Engineer: The target is the RT0821/Lpp0805 family surface protein from Cupriavidus, possibly one domain of it, and the binder is a nanobody.
Target sequence: MNKAEKDELLRAINTLLDNGKDRTAAPWNYPAKGSRKEIKGTLTPLKTKTDQGQSCRQLNVRLQRAQQSGNWTGWFCKQSDGRWLSRSVSRD
Starting nanobody: QVQLQESGGGLVQPGGSLRLSCAASGSSFSRYTMGWYRQDPGKGRELVALITSTGDAMYAGSVKGRFTISRDNAKNTVYLEMSSLKPEDTAVYYCNAEVYSDDGSLKHFWGQGTQVTVSS

Predicted complex (target, then binder):
Amino acid sequence: MNKAEKDELLRAINTLLDNGKDRTAAPWNYPAKGSRKEIKGTLTPLKTKTDQGQSCRQLNVRLQRAQQSGNWTGWFCKQSDGRWLSRSVSRD
Amino acid sequence: QVQLQESGGGLVQPGGSLRLSCAASGSSFSRYTMGWYRQDPGKGRELVALITSTGDAMYAGSVKGRFTISRDNAKNTVYLEMSSLKPEDTAVYYCNAEVYSDDGSLKHFWGQGTQVTVSS
Repeated sequence: MNKAEKDELLRAINTLLDNGKDRTAAPWNYPAKGSRKEIKGTLTPLKTKTDQGQSCRQLNVRLQRAQQSGNWTGWFCKQSDGRWLSRSVSRD
Repeated sequence: QVQLQESGGGLVQPGGSLRLSCAASGSSFSRYTMGWYRQDPGKGRELVALITSTGDAMYAGSVKGRFTISRDNAKNTVYLEMSSLKPEDTAVYYCNAEVYSDDGSLKHFWGQGTQVTVSS
């Protein structure tokens, strides 16, 4: 993914982590531009917990461009400035 | 486990219409994101449409405005209504269910596929 694509994805992730329900997939796409084919997929919060005093959410990111697909599952924790940053979270 | 059975494929002329159906097993259907993919020989599967558990749909740009995905949770069935069909839509179409494990890993379950051929 190029910088513009990553920036739009990160903006969508931050909005979703503020507003989305656990176990509810949100569609996300980035349109085709020039020779770059569109990206299609879902962003899905899975779990929400407090860790080290921060609100943290587990997120799955599932994307496809043409026949290339990938997914990642990880944790984001809300910072004092309101941004969500990726980090590891302790197990229950 | 999820078992998926597609139906409704066939041969149709350009400009024609088809309705694909996918029946799913099990009581958790309403929680899954369901999708339709298509595959040309020698290529990977490509997402055509998906529909979330809350009914939000997303489409590939090449089919937007021509295809409609829908779900009937009472019948454990997902549909793909295809109209204004083009020869480029010729492919094997696969139904897909997305299921999350407790650790957050994503599993895909697939049907056997149904052939759609658009030819004059």

Analyst: Every structure and binding effect we discuss is a model's prediction, not a laboratory result. Residue numbers run sequentially along each chain.

Engineer: The first variant is T33W/H108E. T33 is in CDR1 and H108 in CDR3. How does it do?

Analyst: It scores far below the incumbent, which remains the starting design. There, T33 only grazes the target's A25, while H108 packs against the target's R62. With both changes, the model no longer places the binder confidently, so there are no new contacts to read. An acid near R62 might be expected to help, so charge doesn't explain the result. The bulk of W33 is a possible cause, but the pair can't be separated.

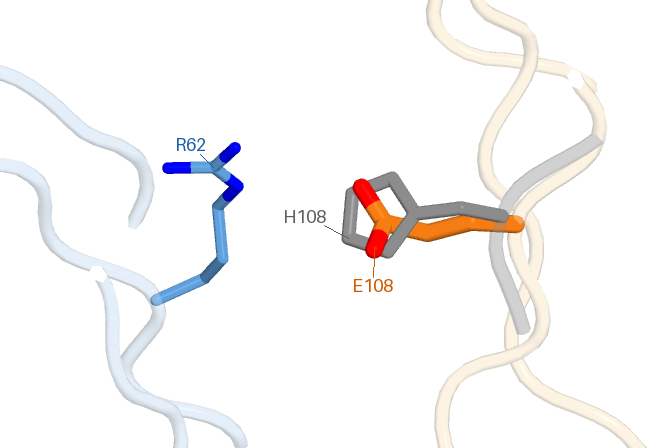
Close-up of H108E beside target R62, with the old side chain gray, the new one orange and the target's residues blue. Here and below, any dashes link polar atoms that lie close in one sampled model; the text goes by what most predictions agree on, which may be fewer bonds.

Engineer: Next is T52W/D56W, two tryptophans in CDR2. What do they replace, and does the swap pay?

Analyst: It is strongly disfavored by the calculation. In the incumbent, T52 packs on target A25 and P27, and D56 also packs on P27. Tryptophan can stack well on proline, yet here the predicted binding mode becomes uncertain. My inference is that two such large side chains are too much for a surface that small ones already fit. The starting design stays in place.

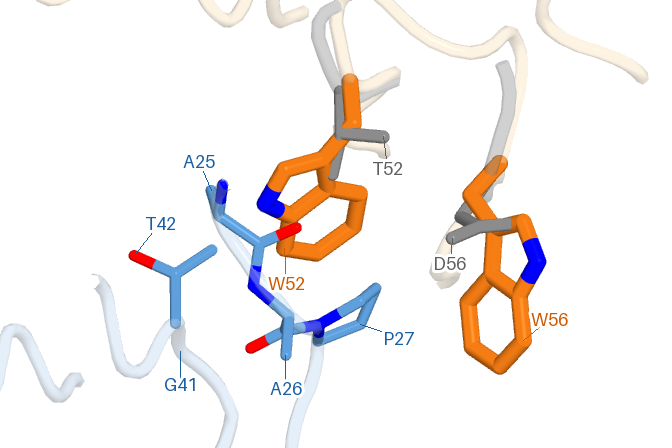
Close-up of T52W and D56W near target A25, A26, P27, G41 and T42.

Engineer: Then Y100T/S101I, side by side in CDR3. What happens there?

Analyst: Predicted binding is much weaker, and the incumbent holds. Y100 packs on the target's L46; S101 has no steady contact with the target. Threonine is smaller and has no aromatic ring, so lost packing on L46 is a likely contributor. I101 adds an oily side chain where none was in use, and its share of the damage is unknown. The variant has no reliable pose.

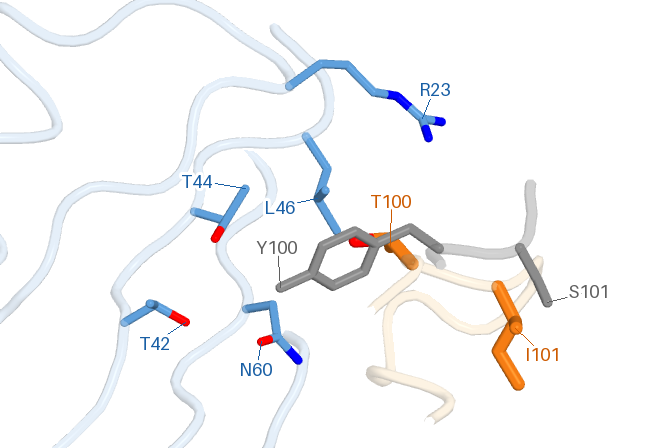
Close-up of Y100T and S101I near target R23, T42, T44, L46 and N60.

Engineer: M58Y/Y100Q changes CDR2 and CDR3 together. What is M58 doing before the change?

Analyst: The variant is predicted to be highly deleterious, so nothing carries forward. M58 packs on target P27, K40 and G41, making it one of the busier CDR2 side chains, and Y100 covers L46. Tyrosine is bulkier and stiffer than methionine, while glutamine puts a polar group against oily L46. Either could hurt, and the model offers no trustworthy arrangement that would tell us which.

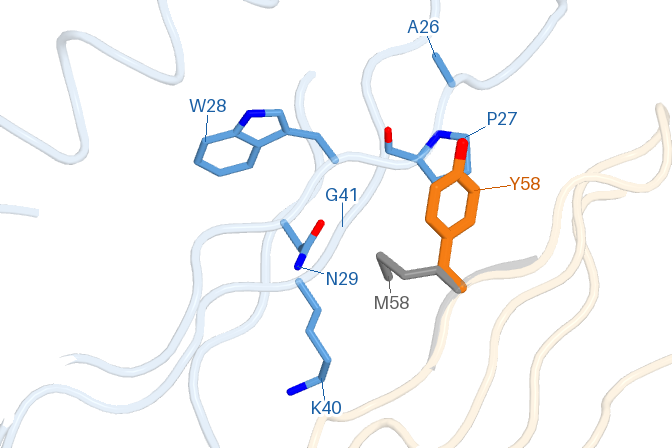
Close-up of M58Y near target A26, P27, W28, N29, K40 and G41.

Engineer: How about D56Y/Y59K, both in CDR2?

Analyst: The score falls far below the incumbent's. D56 packs on target P27, whereas Y59 makes no steady contact with the target. Tyrosine at 56 swaps a compact acid for a large aromatic, which may not fit, but K59 is an equally open suspect. Confidence in the docked position is lost, and the starting design is kept.

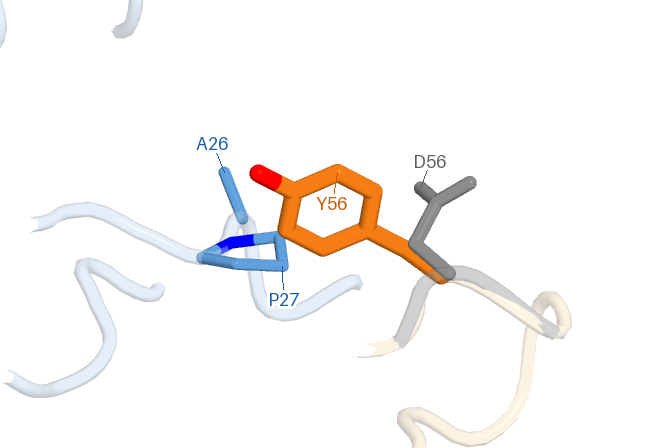
Close-up of D56Y near target A26 and P27.

Engineer: D56L/M58I puts two aliphatic side chains into the same loop. Does a greasier CDR2 suit the target?

Analyst: Not by this prediction: the variant is heavily disfavored. D56 sits on target P27, and M58 spans P27, K40 and G41. Isoleucine is as oily as methionine but shorter and branched, so it may not cover the same ground. L56 gives up the acid's charge. The model finds no dependable pose, and the incumbent is unchanged.

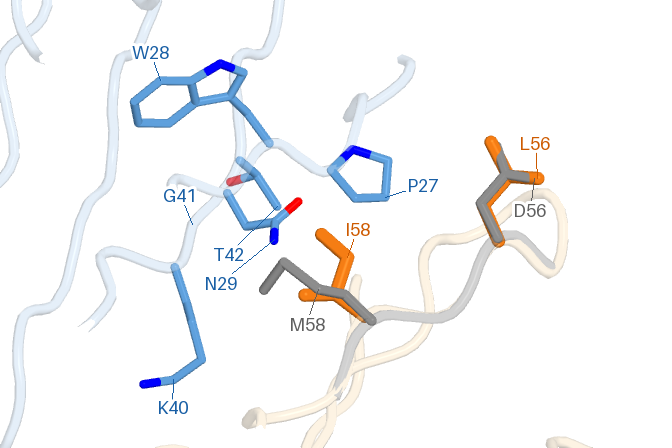
Close-up of D56L and M58I near target P27, W28, N29, K40, G41 and T42.

Engineer: T54L/Y100F is next. The second change removes only a hydroxyl. Does that matter?

Analyst: The pair is predicted to be strongly deleterious, though that doesn't settle your question. T54, in CDR2, lightly touches target T24, and Y100 packs on L46. Phenylalanine keeps the ring that covers L46, so T54L, which sets an oily side chain beside a polar threonine, may be the heavier burden. That is only an inference, because the complex can't be placed with confidence. We still have the starting design.

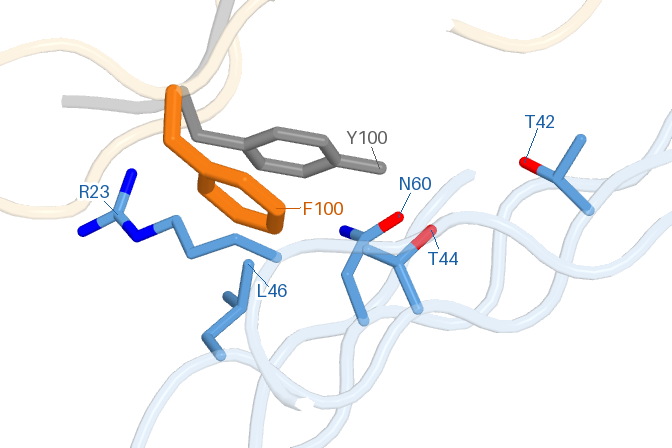
Close-up of Y100F near target R23, T42, T44, L46 and N60.

Engineer: V99R/H108Q goes back to CDR3. V99 has no steady contact with the target, and H108 packs on R62. What changes?

Analyst: Predicted binding is improved, and both changes carry forward in a new incumbent. Neither gains a contact of its own: R99 still has no steady one, and Q108 touches R62 only lightly. The gain appears nearby, where the binder's D102 now forms a salt bridge with the target's R23. That pairing of opposite charges plausibly helps, but how the two changes bring it about isn't visible from the contacts.

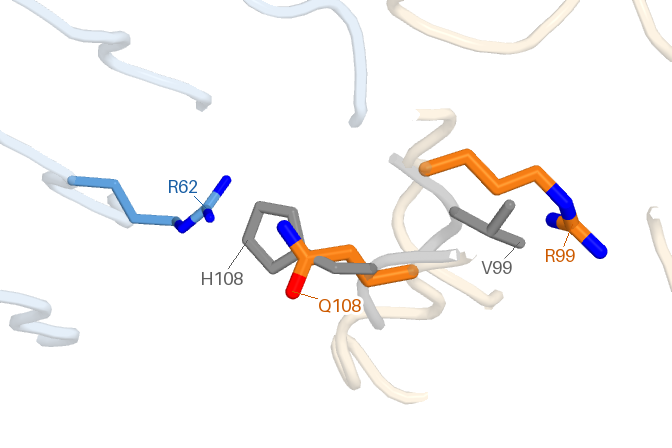
Close-up of V99R and H108Q near target R62.

Engineer: On that incumbent, E98N/L106F alters two CDR3 residues that both meet R62. What is the effect?

Analyst: Predicted binding is greatly reduced. E98 forms a salt bridge with the target's R62, and L106 packs on the same arginine. Asparagine has no charge, so it can't keep the salt bridge, which is the simplest explanation. F106 is larger than leucine and may add to the trouble. No firm pose survives, and the V99R/H108Q design remains the incumbent.

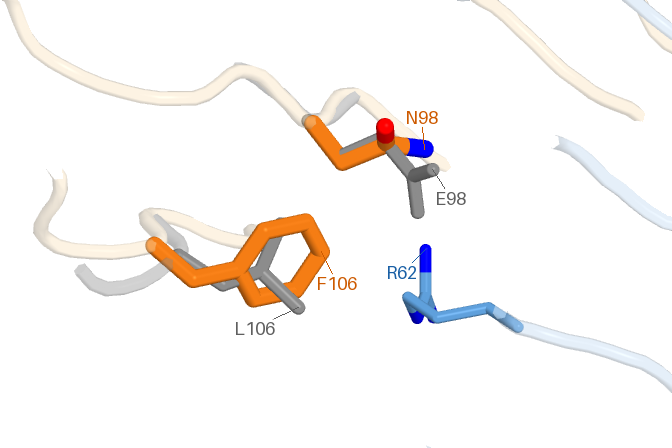
Close-up of E98N and L106F near target R62.

Engineer: D102Y/L106D removes one acid from CDR3 and adds another. Does the position of the charge matter?

Analyst: The calculation disfavors this by a wide margin. D102 holds the salt bridge with target R23, and tyrosine can't replace that charge. L106 packs on R62; an acid there could in principle attract the arginine, but it gives up the oily surface. The predicted complex is no longer well defined, so the two effects stay tangled. The incumbent stands.

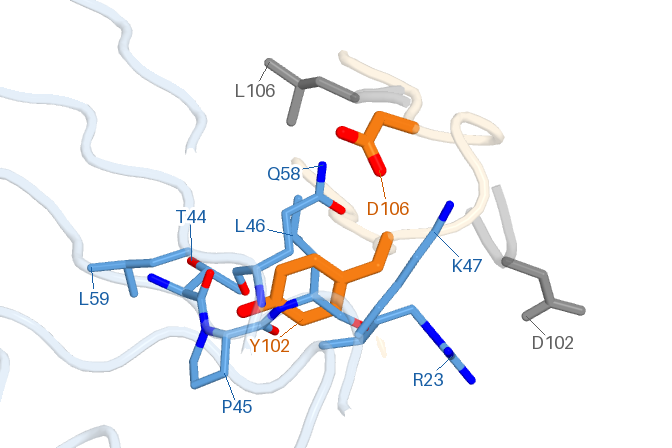
Close-up of D102Y and L106D near target R23, T44, P45, L46, K47, Q58 and L59.

Engineer: Y100S/S101F moves the aromatic ring along by one residue. Is a ring next door good enough?

Analyst: The variant lands far below the incumbent. Y100 now packs on target R23, T44, L46 and N60, with a hydrogen bond to N60 as well, while S101 just brushes R23. Serine is too small to fill the tyrosine's role, and F101 evidently doesn't make up for it. The binding mode is again unresolved, and neither change is kept.

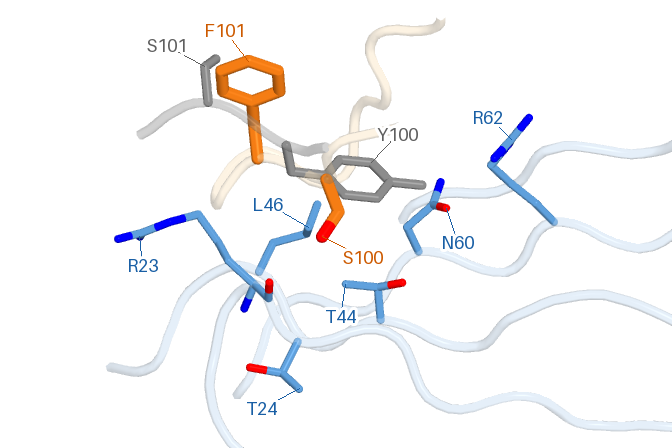
Close-up of Y100S and S101F near target R23, T24, T44, L46, N60 and R62.

Engineer: M58T/D102Q pairs a CDR2 change with a CDR3 one. What is at stake at each?

Analyst: A great deal, it seems, since the variant is predicted to be severely deleterious. M58 packs on target P27, W28, K40 and G41, and threonine is shorter and more polar. D102 pairs with R23, and glutamine is neutral, so that salt bridge can't form. Both losses point the same way, but they can't be weighed separately without a confident pose. The incumbent carries on.

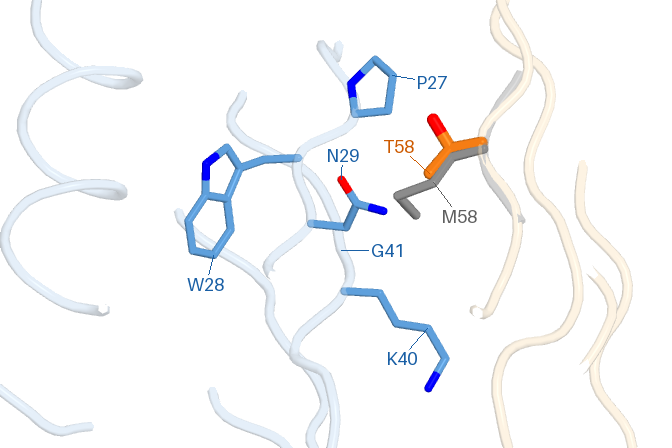
Close-up of M58T near target P27, W28, N29, K40 and G41.

Engineer: D56M/Y100E puts an acid at 100, close to R23. Could that charge help?

Analyst: Any help is outweighed, because predicted binding is far weaker. Y100 also meets T44, L46 and N60 on the target, and a charged side chain is a poor match for L46. At 56, methionine replaces the acid that packs on P27 with a longer, oily side chain. The model can't settle on a position for the binder, and the incumbent is retained.

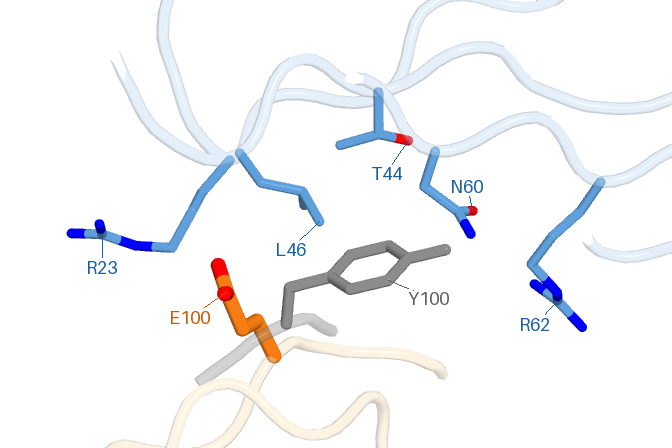
Close-up of Y100E near target R23, T44, L46, N60 and R62.

Engineer: M58A/Y100P trims one contact residue and stiffens the other. How does it fare?

Analyst: Badly: it scores far under the incumbent. Alanine is too short to cover P27, W28, K40 and G41 on the target as M58 does. Proline has neither the ring that packs on L46 nor the hydroxyl that could hydrogen bond to N60. Lost contact area at both sites is a fair inference, given that no convincing pose remains. The design is left as it was.

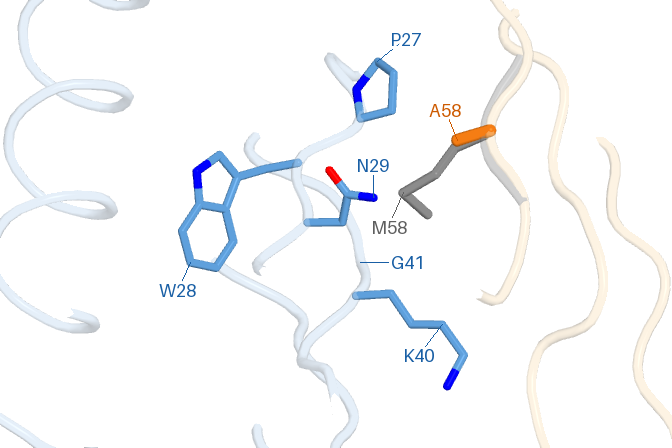
Close-up of M58A near target P27, W28, N29, K40 and G41.

Engineer: S101D/K107L changes two CDR3 residues with little or no contact. Can that move the prediction?

Analyst: It can. The variant scores above the incumbent and replaces it, so both changes are kept. D101 touches target R23 only lightly, as S101 did, and L107, like K107, has no steady contact. L106 even loses its packing on R62. A negative charge near R23 is a plausible benefit, but the contacts don't account for the gain, and the role of K107L is unknown.

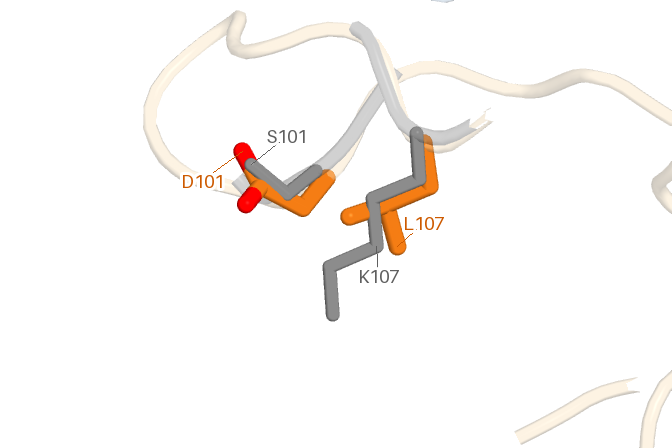
Close-up of S101D and K107L, with no target residue close enough to be drawn.

Engineer: R99V/D101S puts the starting residues back at two of the changed positions. Are those changes still needed?

Analyst: The prediction says at least one is, because this variant scores below the incumbent, a clear drop but not a collapse. The pose holds: V99 has no steady contact, and S101 still brushes target R23. L106 regains its packing on R62, yet that doesn't rescue the score. The binder's R31, in CDR1, now lies near R23, and two positive charges should repel. Losing the acid at 101 may also count. R99 and D101 both stay.

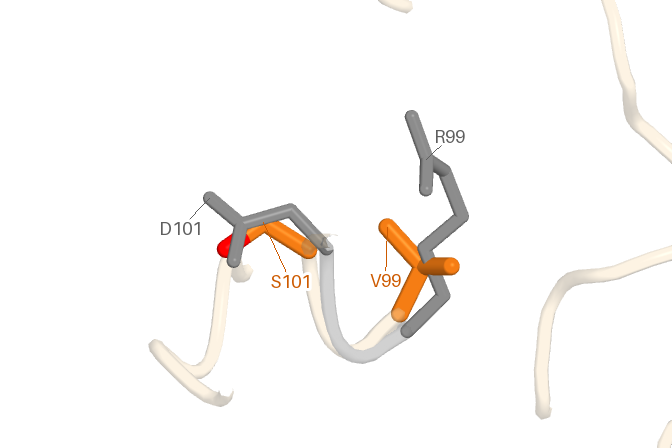
Close-up of R99V and D101S, with no target residue close enough to be drawn.

Engineer: A57T/Y100F tries phenylalanine at 100 again, this time with a CDR2 change. What is the result?

Analyst: It is favored by the calculation and becomes the incumbent, with both changes carried forward. F100 gives up the hydrogen bond to target N60 and the packing on R23, but still packs on T44, L46 and N60. T57 makes a light contact with P27 where A57 had none, and L106 packs on R62 once more. Keeping the aromatic ring appears to matter more than keeping the hydroxyl, though the credit belongs to the pair.

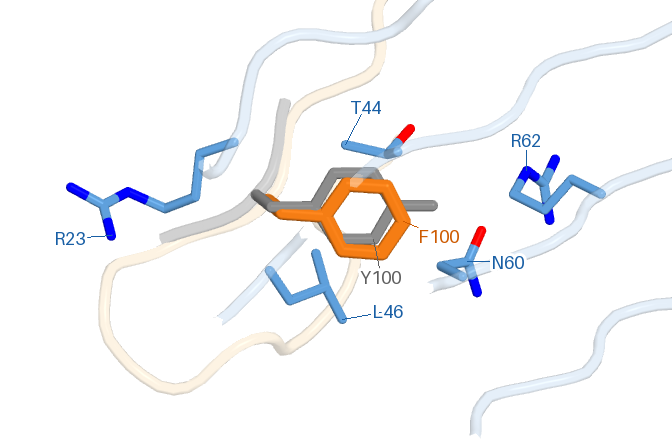
Close-up of Y100F near target R23, T44, L46, N60 and R62.

Engineer: S53I/T57G is another CDR2 pair. S53 grazes T24, and T57 grazes P27. Do these changes add anything?

Analyst: They add contacts but not score: the variant is predicted to be deleterious, by a plain margin. I53 packs on target T24, and L50 now packs on T42. Against that, G57 loses its touch on P27, and M58 no longer packs on N29. An oily side chain against a polar threonine may be worth little, but the contacts don't clearly decide the matter. The A57T/Y100F design remains the incumbent.

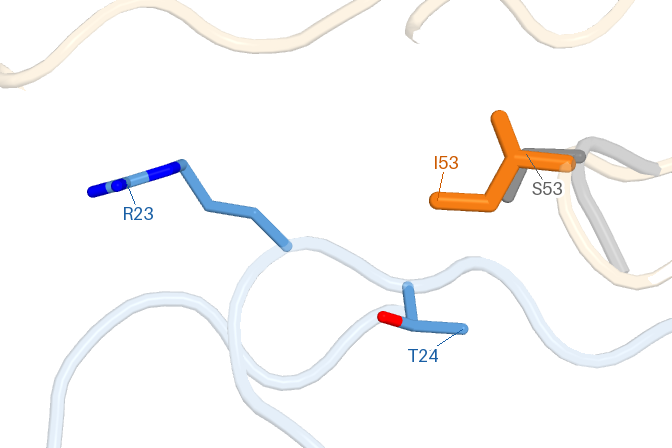
Close-up of S53I near target R23 and T24.

Engineer: Which design comes out on top, and how far has it moved?

Analyst: The best is the starting design plus A57T, V99R, Y100F, S101D, K107L and H108Q. It scores far above the start, and its predicted interface is confident.
Final nanobody: QVQLQESGGGLVQPGGSLRLSCAASGSSFSRYTMGWYRQDPGKGRELVALITSTGDTMYAGSVKGRFTISRDNAKNTVYLEMSSLKPEDTAVYYCNAERFDDDGSLLQFWGQGTQVTVSS

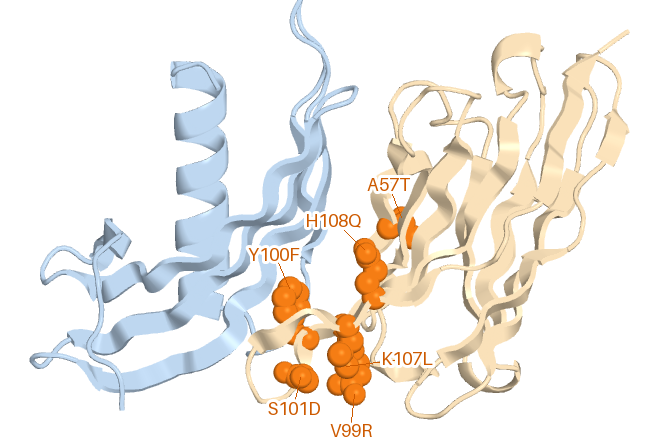
The whole final complex, with the target pale blue, the binder pale orange and the side chains that differ from the start shown as orange spheres.

Engineer: So what does this target want from a binder?

Analyst: The predictions favor a CDR3 that answers two target arginines with acids. E98 pairs with R62 and D102 with R23; each variant that neutralizes either one fares far worse, always alongside a second change. D101 looks useful near R23 too, though it was never tested alone. Between these acids, position 100 wants an aromatic ring over T44, L46 and N60. Small, polar, charged or proline replacements all accompany large losses. Phenylalanine fails beside T54L but succeeds later beside A57T, so its partners or the surrounding design matter.

L106 suits R62 as a medium-sized oily side chain, though its packing comes and goes among good designs. At 108, glutamine is part of a gain and glutamate part of a loss.

In CDR2, the predictions favor M58, long and flexible, across P27, N29, K40 and G41. Tyrosine, isoleucine, threonine and alanine all appear in failed pairs. Compact T52 and D56 fit around P27, and large or oily replacements at 56 are best avoided, as is tryptophan at 52, with the same caution about paired changes.

The framework contributes as well. The backbones of G44, R45, L47 and G61 hydrogen bond to target Q67, Q64, Q64 and E38 respectively, while L47 and A60 pack on K40. None of these was varied, so leaving them alone is the cautious choice. And extra contacts aren't a goal in themselves: S53I/T57G gains some and still scores lower.